# Swapping side chains on a minibinder for dephospho-CoA kinase

The target is dephospho-CoA kinase from Atopobacter sp. AH10.

Target sequence: MRTEKRIDQSRFPFCLEGEKVTSMWKVGLTGGIACGKSTVTAYLKEQGIQVIDADEISHRLMGEDPEIKAALLSHFGEDILDQQADLDRKEIAKRVYASADELSFLNRLMHPRIRQSIEEDLAQLQALGNTLAVIDVPLLFEAHFEDLVDEILVVALPKAMEVERLMARDGIGQDLAEKKIASQLALEEKIARADRVIDNSGTIASTKNQVEAWLKEKEEKHVMS

Starting minibinder: SLQELIKRADQVNEIFGDEYYQLYLRIVDKFKADEEKAVELFLESVYIDDEEEFEEFFEEILS

Predicted starting complex, target first:
Amino acid sequence: MRTEKRIDQSRFPFCLEGEKVTSMWKVGLTGGIACGKSTVTAYLKEQGIQVIDADEISHRLMGEDPEIKAALLSHFGEDILDQQADLDRKEIAKRVYASADELSFLNRLMHPRIRQSIEEDLAQLQALGNTLAVIDVPLLFEAHFEDLVDEILVVALPKAMEVERLMARDGIGQDLAEKKIASQLALEEKIARADRVIDNSGTIASTKNQVEAWLKEKEEKHVMS
Amino acid sequence: SLQELIKRADQVNEIFGDEYYQLYLRIVDKFKADEEKAVELFLESVYIDDEEEFEEFFEEILS
């Protein structure tokens, strides 16, 4: 069993002899707004864990996916293209700011495609023999992606710290920060649905220790079952 | 409403990123006591395409 010291750059790269080669444990990582999920994902990547980033998928779809581009053009018209015939994000944003119906359209277009991309990435990781993958999904519950994973990990802070960190992150006052927190699924509800909670109220080292302990549980369970 | 506009800004930033997202929030935060004005300034800032004009606008209203 490994200590907390970083020893190995690659973890879960293959199944051990005697285990089912095609089985992969899928973990959804989410958290409260401004709770510091990036500390967790950074450590996971440092430990060689495969992390699928839903935000990166969304941004890639907007920039590169021809079906997304075609759908946006069909809906908004060619005025959303820049001089290079690429999607103009600022122009699309203007349309969404002008009408709530346009946000609904964008979500209906994007959510199924993000889900499909996550499923494709998971299948590829499994085919390569990975036994653990983490999906970093800020809106895991809100987008109803729970059925994609076997385990849910939630990064949490006490409410007062969540407010303070959001104020610092966004450069806003307490009243607006509280309103933004209240507009999302309550952190307490996310915690109630979680299989594991990572407390990010202490030091970075404390957060990393919790993640390492969780990883060691997965390693022991996988190896010794 | 102002609340609806903030929610749209949050979700736009989630979907494809908005490099001015936090600036828009700071404008709203400063003028939130007058929601009609906050909405007006938010939308005015969104429609400024020129970076120098935008920086002047931001400095003027947040100064």

All structures and binding effects described here are computed, not measured.

## R8→M + D29→W

Problem: Is R8→M + D29→W predicted to make the starting design, our first reference, a better binder?

Solution: No, a worse one. In helix 1, binder R8 hydrogen-bonds to the backbone of target V96 and Y97. In helix 2, binder D29 bonds to the backbone of target G173 and rests against I172 and L176. The variant yields no reliable placement on the target. Losing those polar anchors may be why, though either swap could be responsible.

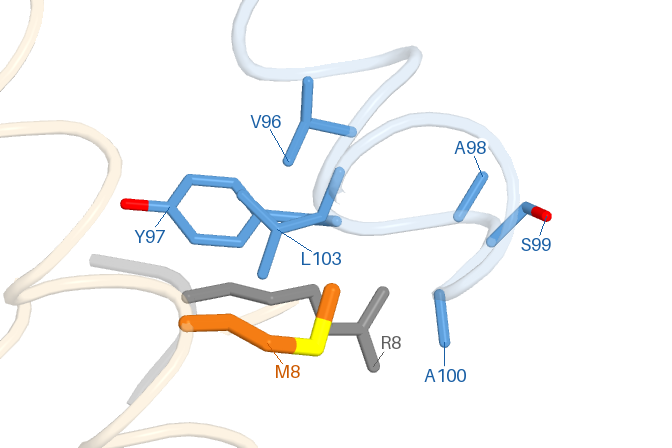
R8→M beside target V96, Y97 and L103, with the old side chain gray, the new one orange and target residues blue. Each close-up shows one of several predicted models, with close polar atoms joined by dashes; a bond that most other predictions lack is treated as absent in the text.

## E14→S + I15→M + Y24→R

Problem: My colleague expects E14→S + I15→M + Y24→R to bind more poorly than the reference. Do the predictions agree?

Solution: No, predicted binding is stronger, and this becomes the reference. Binder E14 sits near the like-charged target D55, whereas serine hydrogen-bonds to it, plausibly turning repulsion into attraction. Binder M15 keeps isoleucine's packing against target L106 and M110. In helix 2, R24 gives up tyrosine's hydrogen bond to target K90 and only grazes Y97. The credit belongs to the set.

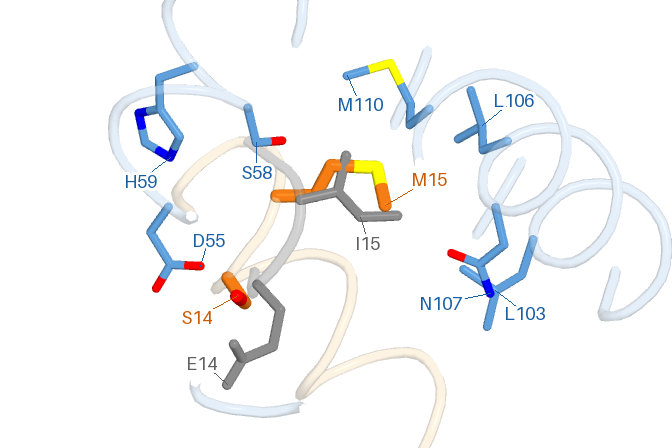
I15→M and E14→S with target D55, H59, L106 and M110.

## K7→G + V28→L

Problem: Would the K7→G + V28→L variant be preferred over the reference for engaging the target?

Solution: Yes, it is predicted to bind better, and both swaps carry forward. Binder position 7 only brushes target S183, before and after. In helix 2, L28 meets target L176 as valine does, perhaps more snugly given its longer reach. Binder L2 and Q3 also gain contacts with target K179 and A182, respectively. Neither swap is tested alone.

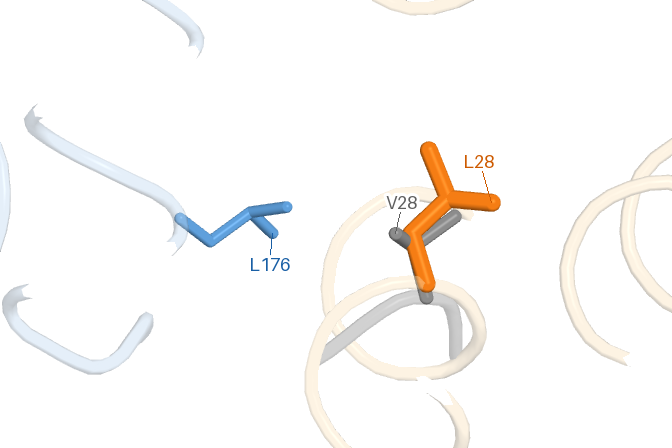
V28→L next to target L176.

## I6→R

Problem: Does I6→R improve predicted binding?

Solution: No, it weakens it. In helix 1, binder I6 lies against target L176 and K180. Arginine forms a salt bridge with target D170, but leaves L176 and approaches the positive R169. The new contacts of binder L2 and Q3 also disappear. Nonpolar packing seems worth more here than a salt bridge with a like charge next door.

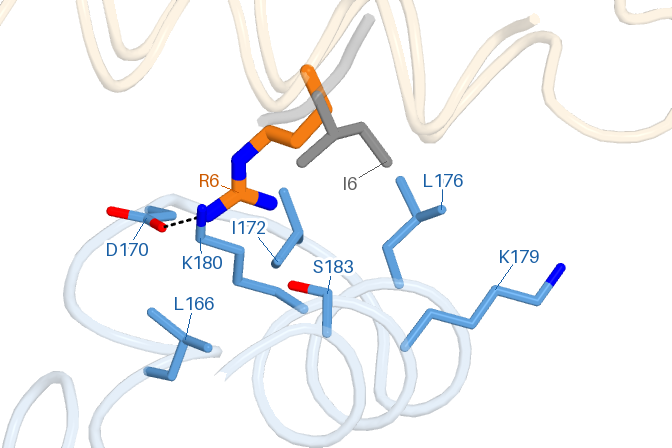
I6→R among target D170, L176, K179 and K180.

## Q11→R

Problem: Is it true, as my colleague thinks, that Q11→R binds more poorly than the reference?

Solution: No, computed binding is comparable, and the reference stays. Binder Q11, in helix 1, packs against target L103 and L139 and hydrogen-bonds to N107. Arginine drops that bond but keeps the packing, presumably through its long carbon stem. The packing may be what matters.

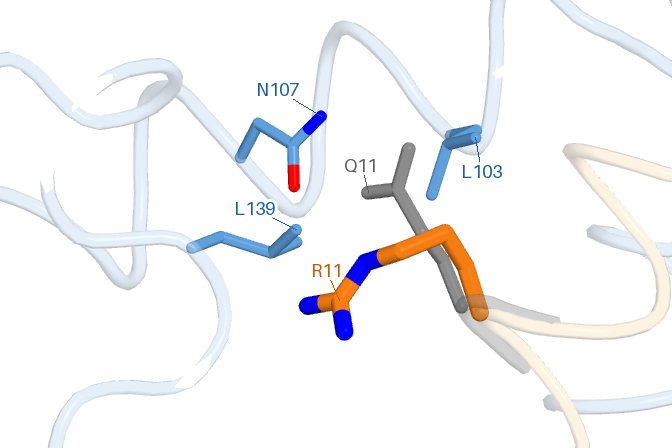
Q11→R with target L103, N107 and L139.

## A9→R + F16→I + K32→L

Problem: Would the predictions favor A9→R + F16→I + K32→L over the reference?

Solution: No, the reference is predicted to bind better. Binder R9 still touches target Y97, but brings positive charge near K180. At the end of helix 1, binder F16 nestles among target M62, R89, I92, A93 and L106; the smaller isoleucine loses M62 and A93. Binder loop residue L32 adds packing against target L176 and K179, which may be outweighed by the other swaps.

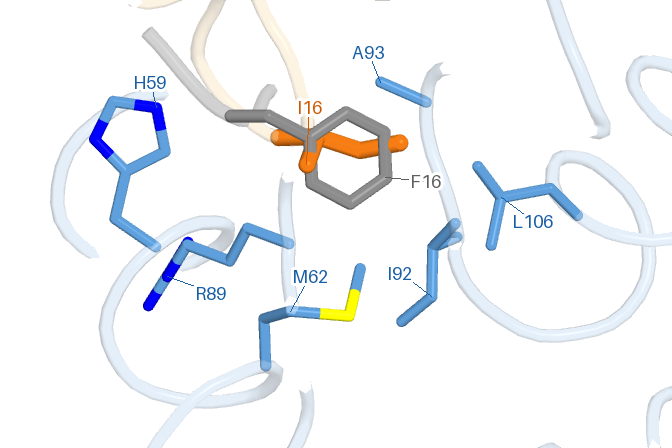
F16→I amid target M62, R89, I92, A93 and L106.

## D29→P

Problem: Does D29→P make this design a better binder?

Solution: No, a far worse one by prediction. Proline loses binder D29's hydrogen bond to target G173 and its packing against I172 and L176. Binder L25 and K32 also let go of target D170 and D175. Proline lacks the backbone NH a helix relies on, so it may distort helix 2 as well as removing an anchor.

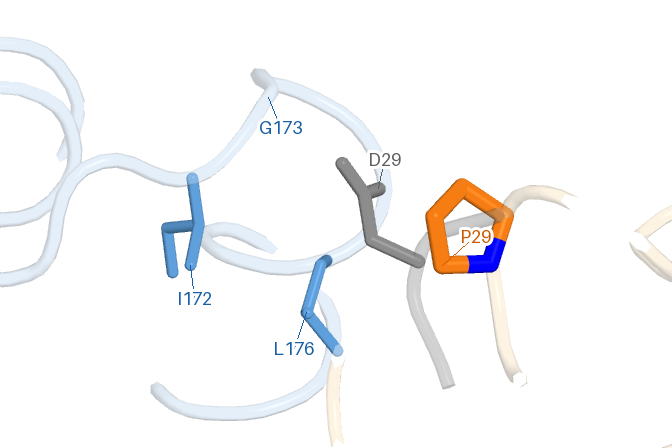
D29→P facing target I172, G173 and L176.

## V12→I + S14→D

Problem: A colleague suspects that V12→I + S14→D weakens binding. What is your opinion?

Solution: The prediction sides with your colleague, so the reference stands. Binder I12 meets the same target residues as valine: A93, V96 and Y97. Binder D14 loses serine's hydrogen bond to target D55 and returns an acid to this position, a plausible cost. Binder R8 also loses contacts with target V96 and Y97, so the cause is uncertain.

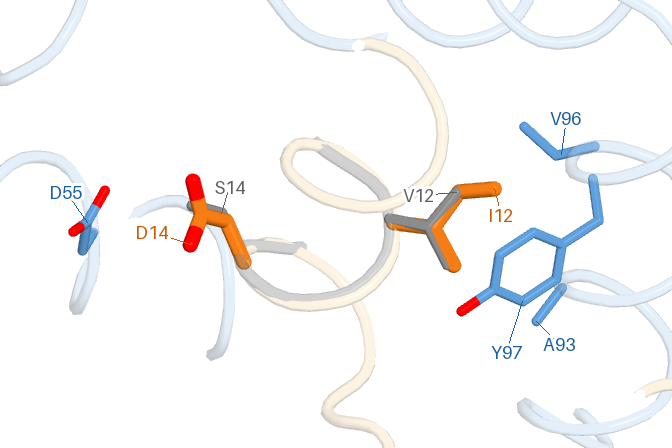
V12→I and S14→D with target D55, A93, V96 and Y97.

## L43→Y

Problem: Would L43→Y be preferred over the reference for engaging the target?

Solution: No, the reference has the stronger predicted binding. Binder L43, in helix 3, rests on target Y97. Tyrosine keeps that contact, reaches A98 and hydrogen-bonds to the Y97 backbone. These gains do not explain the result, a reminder that extra contacts need not improve a design.

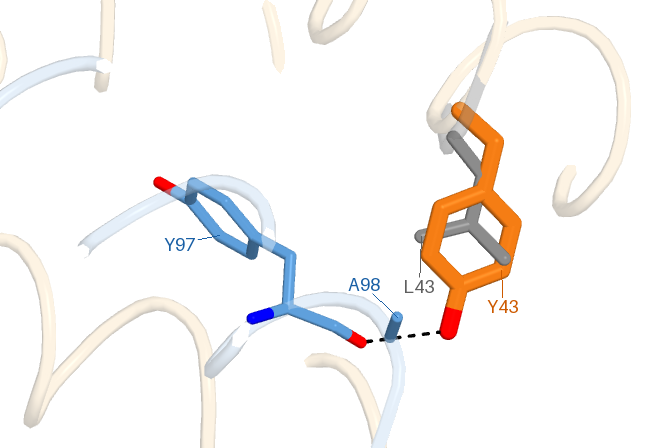
L43→Y beside target Y97 and A98.

## L5→I + R8→L + D18→Y

Problem: Does L5→I + R8→L + D18→Y make a better binder?

Solution: No, it is modelled as a worse one. Binder I5 sits more firmly against target Y97 than leucine does. But L8 retains only target L103, since leucine cannot make arginine's hydrogen bonds to the V96 and Y97 backbone. In the binder's loop, Y18 forfeits aspartate's bond to Y97. Together, the swaps trade away polar contacts that probably matter.

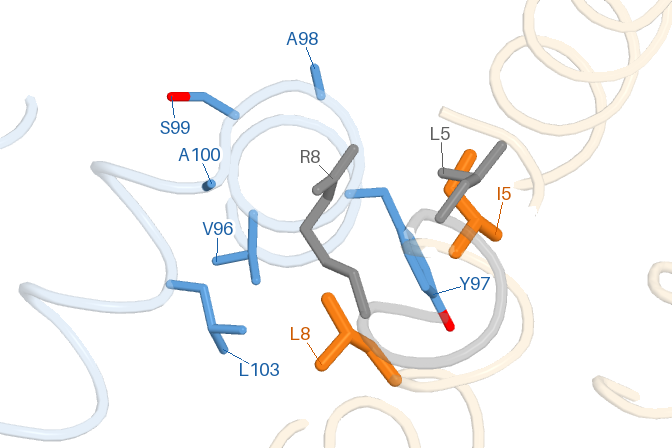
R8→L and L5→I near target V96, Y97, A100 and L103.

## L5→Q + F16→Y + L25→N

Problem: Is my colleague correct that L5→Q + F16→Y + L25→N binds more poorly than the reference?

Solution: Yes, as predicted here, and the reference stays. Binder Q5 gains a hydrogen bond to the target's Y97 backbone. Binder Y16 bonds to target N107, but abandons phenylalanine's packing against M62, I92 and A93. In helix 2, N25 shifts from target D170 to K180. The hydroxyl may draw the ring from its nonpolar niche, although the swaps cannot be separated.

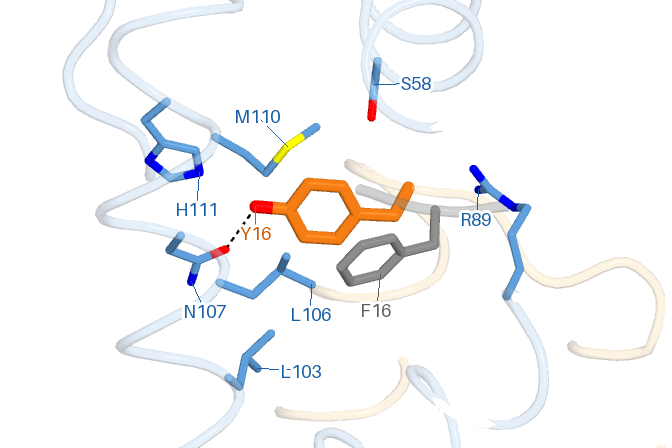
F16→Y, with the old binder laid onto the new pose, near target R89, L106, N107 and M110.

## L28→N + V46→E

Problem: Would L28→N + V46→E be favored over the reference?

Solution: No, predicted binding is far worse. Binder L28 covers target L176, while V46, in helix 3, lies against target K94 and Y97. With both made polar, no dependable complex emerges. Burying polar groups costs them their bonds to water, which may explain the loss at either site.

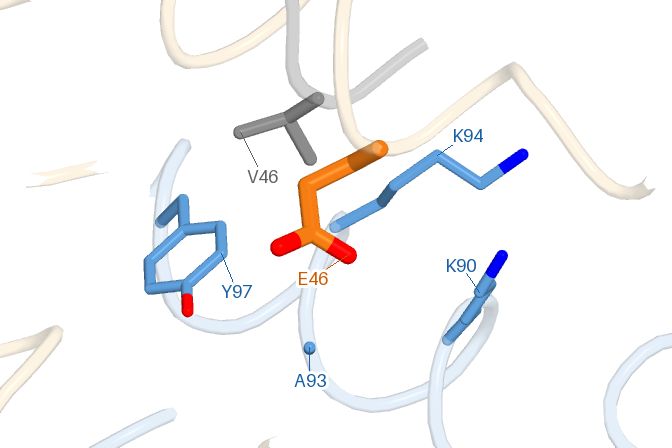
V46→E with target K90, A93, K94 and Y97.

## Q3→K + Q11→N + R24→E

Problem: Does Q3→K + Q11→N + R24→E strengthen predicted binding?

Solution: No, it weakens it greatly. Binder K3 loses glutamine's hydrogen bond to the target's A182 backbone and its contact with S183. The shorter N11 keeps target L103 but misses L139 and N107. Binder position 24 only skims target Y97 either way. Lost reach at position 11 may contribute, given that arginine is tolerated there, but no swap is isolated.

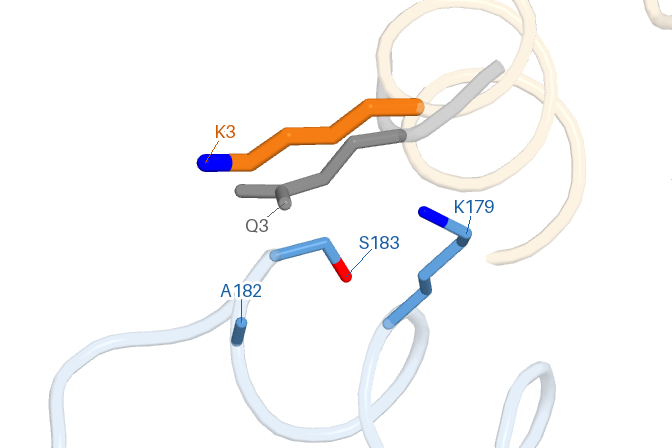
Q3→K near target K179, A182 and S183.

## K32→V

Problem: My colleague thinks K32→V binds more poorly than the reference. Do you agree?

Solution: No, it is predicted to bind more strongly and becomes the reference. In the loop after helix 2, binder K32 packs only against target D175, while valine also meets L176 and K179. A nonpolar side chain likely suits the target's leucine and the stem of its lysine. L32 makes the same contacts in the earlier A9→R + F16→I + K32→L variant, suggesting that its companions cause that setback.

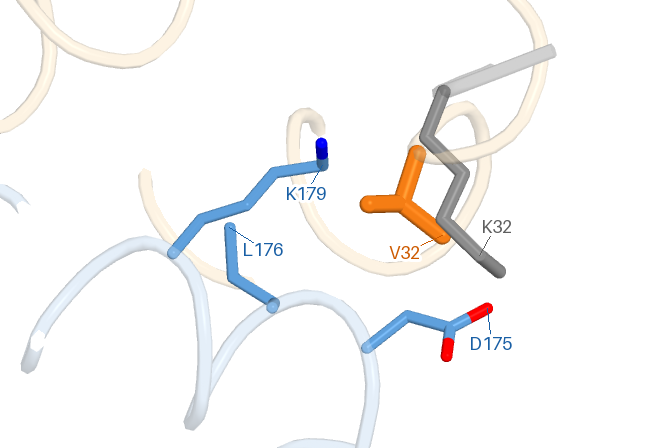
K32→V against target D175, L176 and K179.

## M15→Y

Problem: Would M15→Y be preferred over the reference?

Solution: No, neither is predicted to bind better, so methionine stays. Like binder M15, tyrosine packs against target L106 and M110, and it adds M62 and a hydrogen bond to N107. However, backbone bonds to target S58 and H59 vanish, as does binder S14's bond to D55. Gains and losses may cancel.

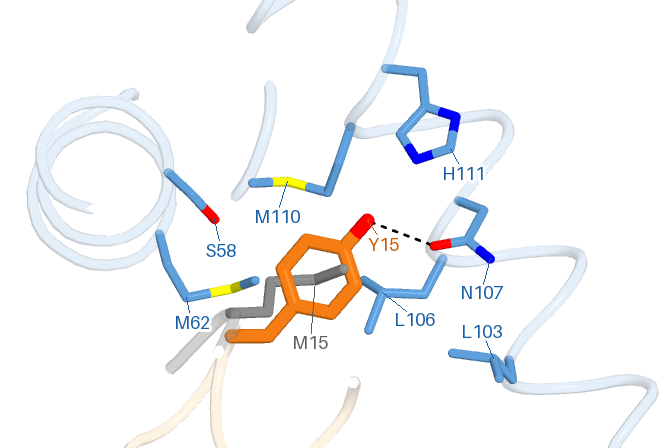
M15→Y among target S58, M62, L106, N107 and M110.

## V12→I + Y47→W

Problem: Does V12→I + Y47→W make this design a better binder?

Solution: No, predicted binding is about the same, and neither swap is kept. Binder I12 holds target V96 and Y97 but loses A93. In helix 3, W47 leans on target K94 just as tyrosine does. Isoleucine's apparent tolerance here hints that S14→D is the costlier half of the earlier V12→I + S14→D pair.

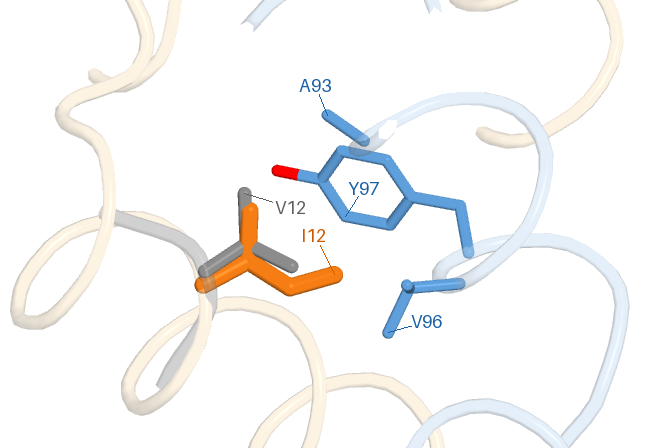
V12→I with target A93, V96 and Y97.

## D10→N

Problem: Is it true, as a colleague suggests, that D10→N weakens binding?

Solution: No, modelled binding is comparable, and the reference is unchanged. Binder D10, in helix 1, forms a salt bridge with target K180; neutral asparagine hydrogen-bonds to S183 instead. The charge appears dispensable, perhaps because another polar partner is within reach.

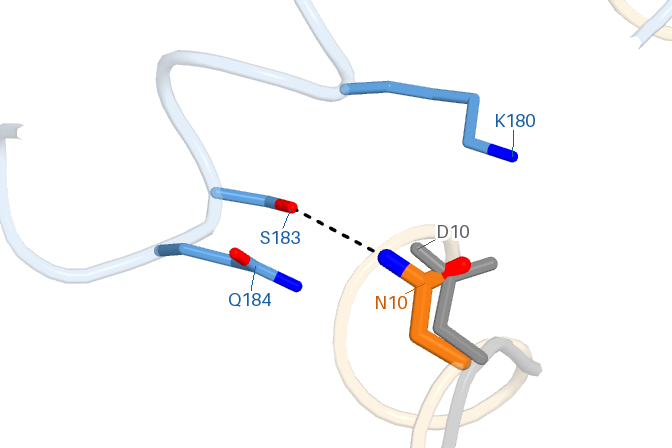
D10→N near target K180, S183 and Q184.

## I6→L + Y47→Q

Problem: Would I6→L + Y47→Q be preferred over the reference for engaging the target?

Solution: Yes, it is predicted to bind better, and both swaps are kept. Binder L6 packs against target L176, K179 and K180, as isoleucine does, preserving the nonpolar character that arginine lacks. Binder Q47 makes only slight contact with target K94, while R8 regains packing against Y97. The contacts do not clearly explain the gain or assign it to either swap.

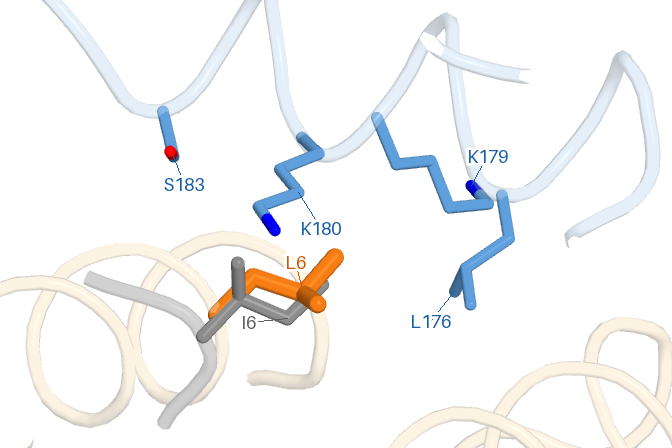
I6→L among target L176, K179, K180 and S183.

## What the target wants

The best design combines I6→L + K7→G + E14→S + I15→M + Y24→R + V28→L + K32→V + Y47→Q. It is predicted to bind far better than the start, with a confidently modelled interface.

Final minibinder: SLQELLGRADQVNSMFGDEYYQLRLRILDKFVADEEKAVELFLESVQIDDEEEFEEFFEEILS

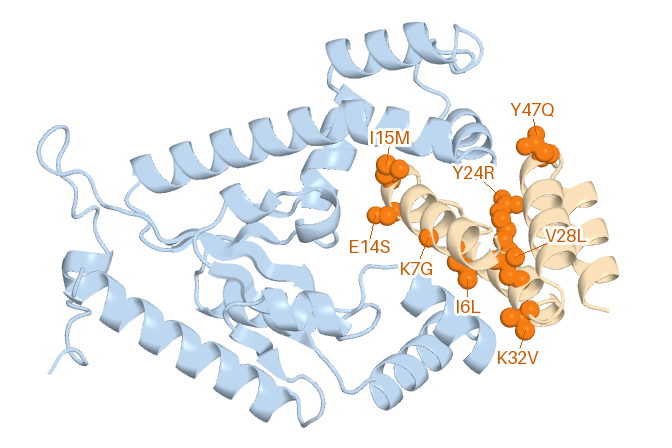
The final complex, with the target pale blue, the binder pale orange and side chains that differ from the start as orange spheres.

Around target L176 and K179, the predictions favor nonpolar binder side chains: leucine at 6 and 28, and valine at 32. Beside them, binder D29 anchors helix 2 to the target's G173 backbone.

Around target Y97, they favor keeping binder R8 and D18 for hydrogen bonds, with A9, V12, F42 and V46 for packing. Binder F16 fills the neighboring niche at target M62 and I92. Position 11 appears to need enough length to reach target L139, position 15 a large, mostly nonpolar side chain, and position 14 a small neutral one. Most of these preferences are inferred from grouped swaps.

The predictions argue against proline at binder position 29, arginine at 6 and tyrosine at 43. Less directly, they discourage an acid at 14 near target D55, polar replacements at 28 and 46, and trading away R8 or F16.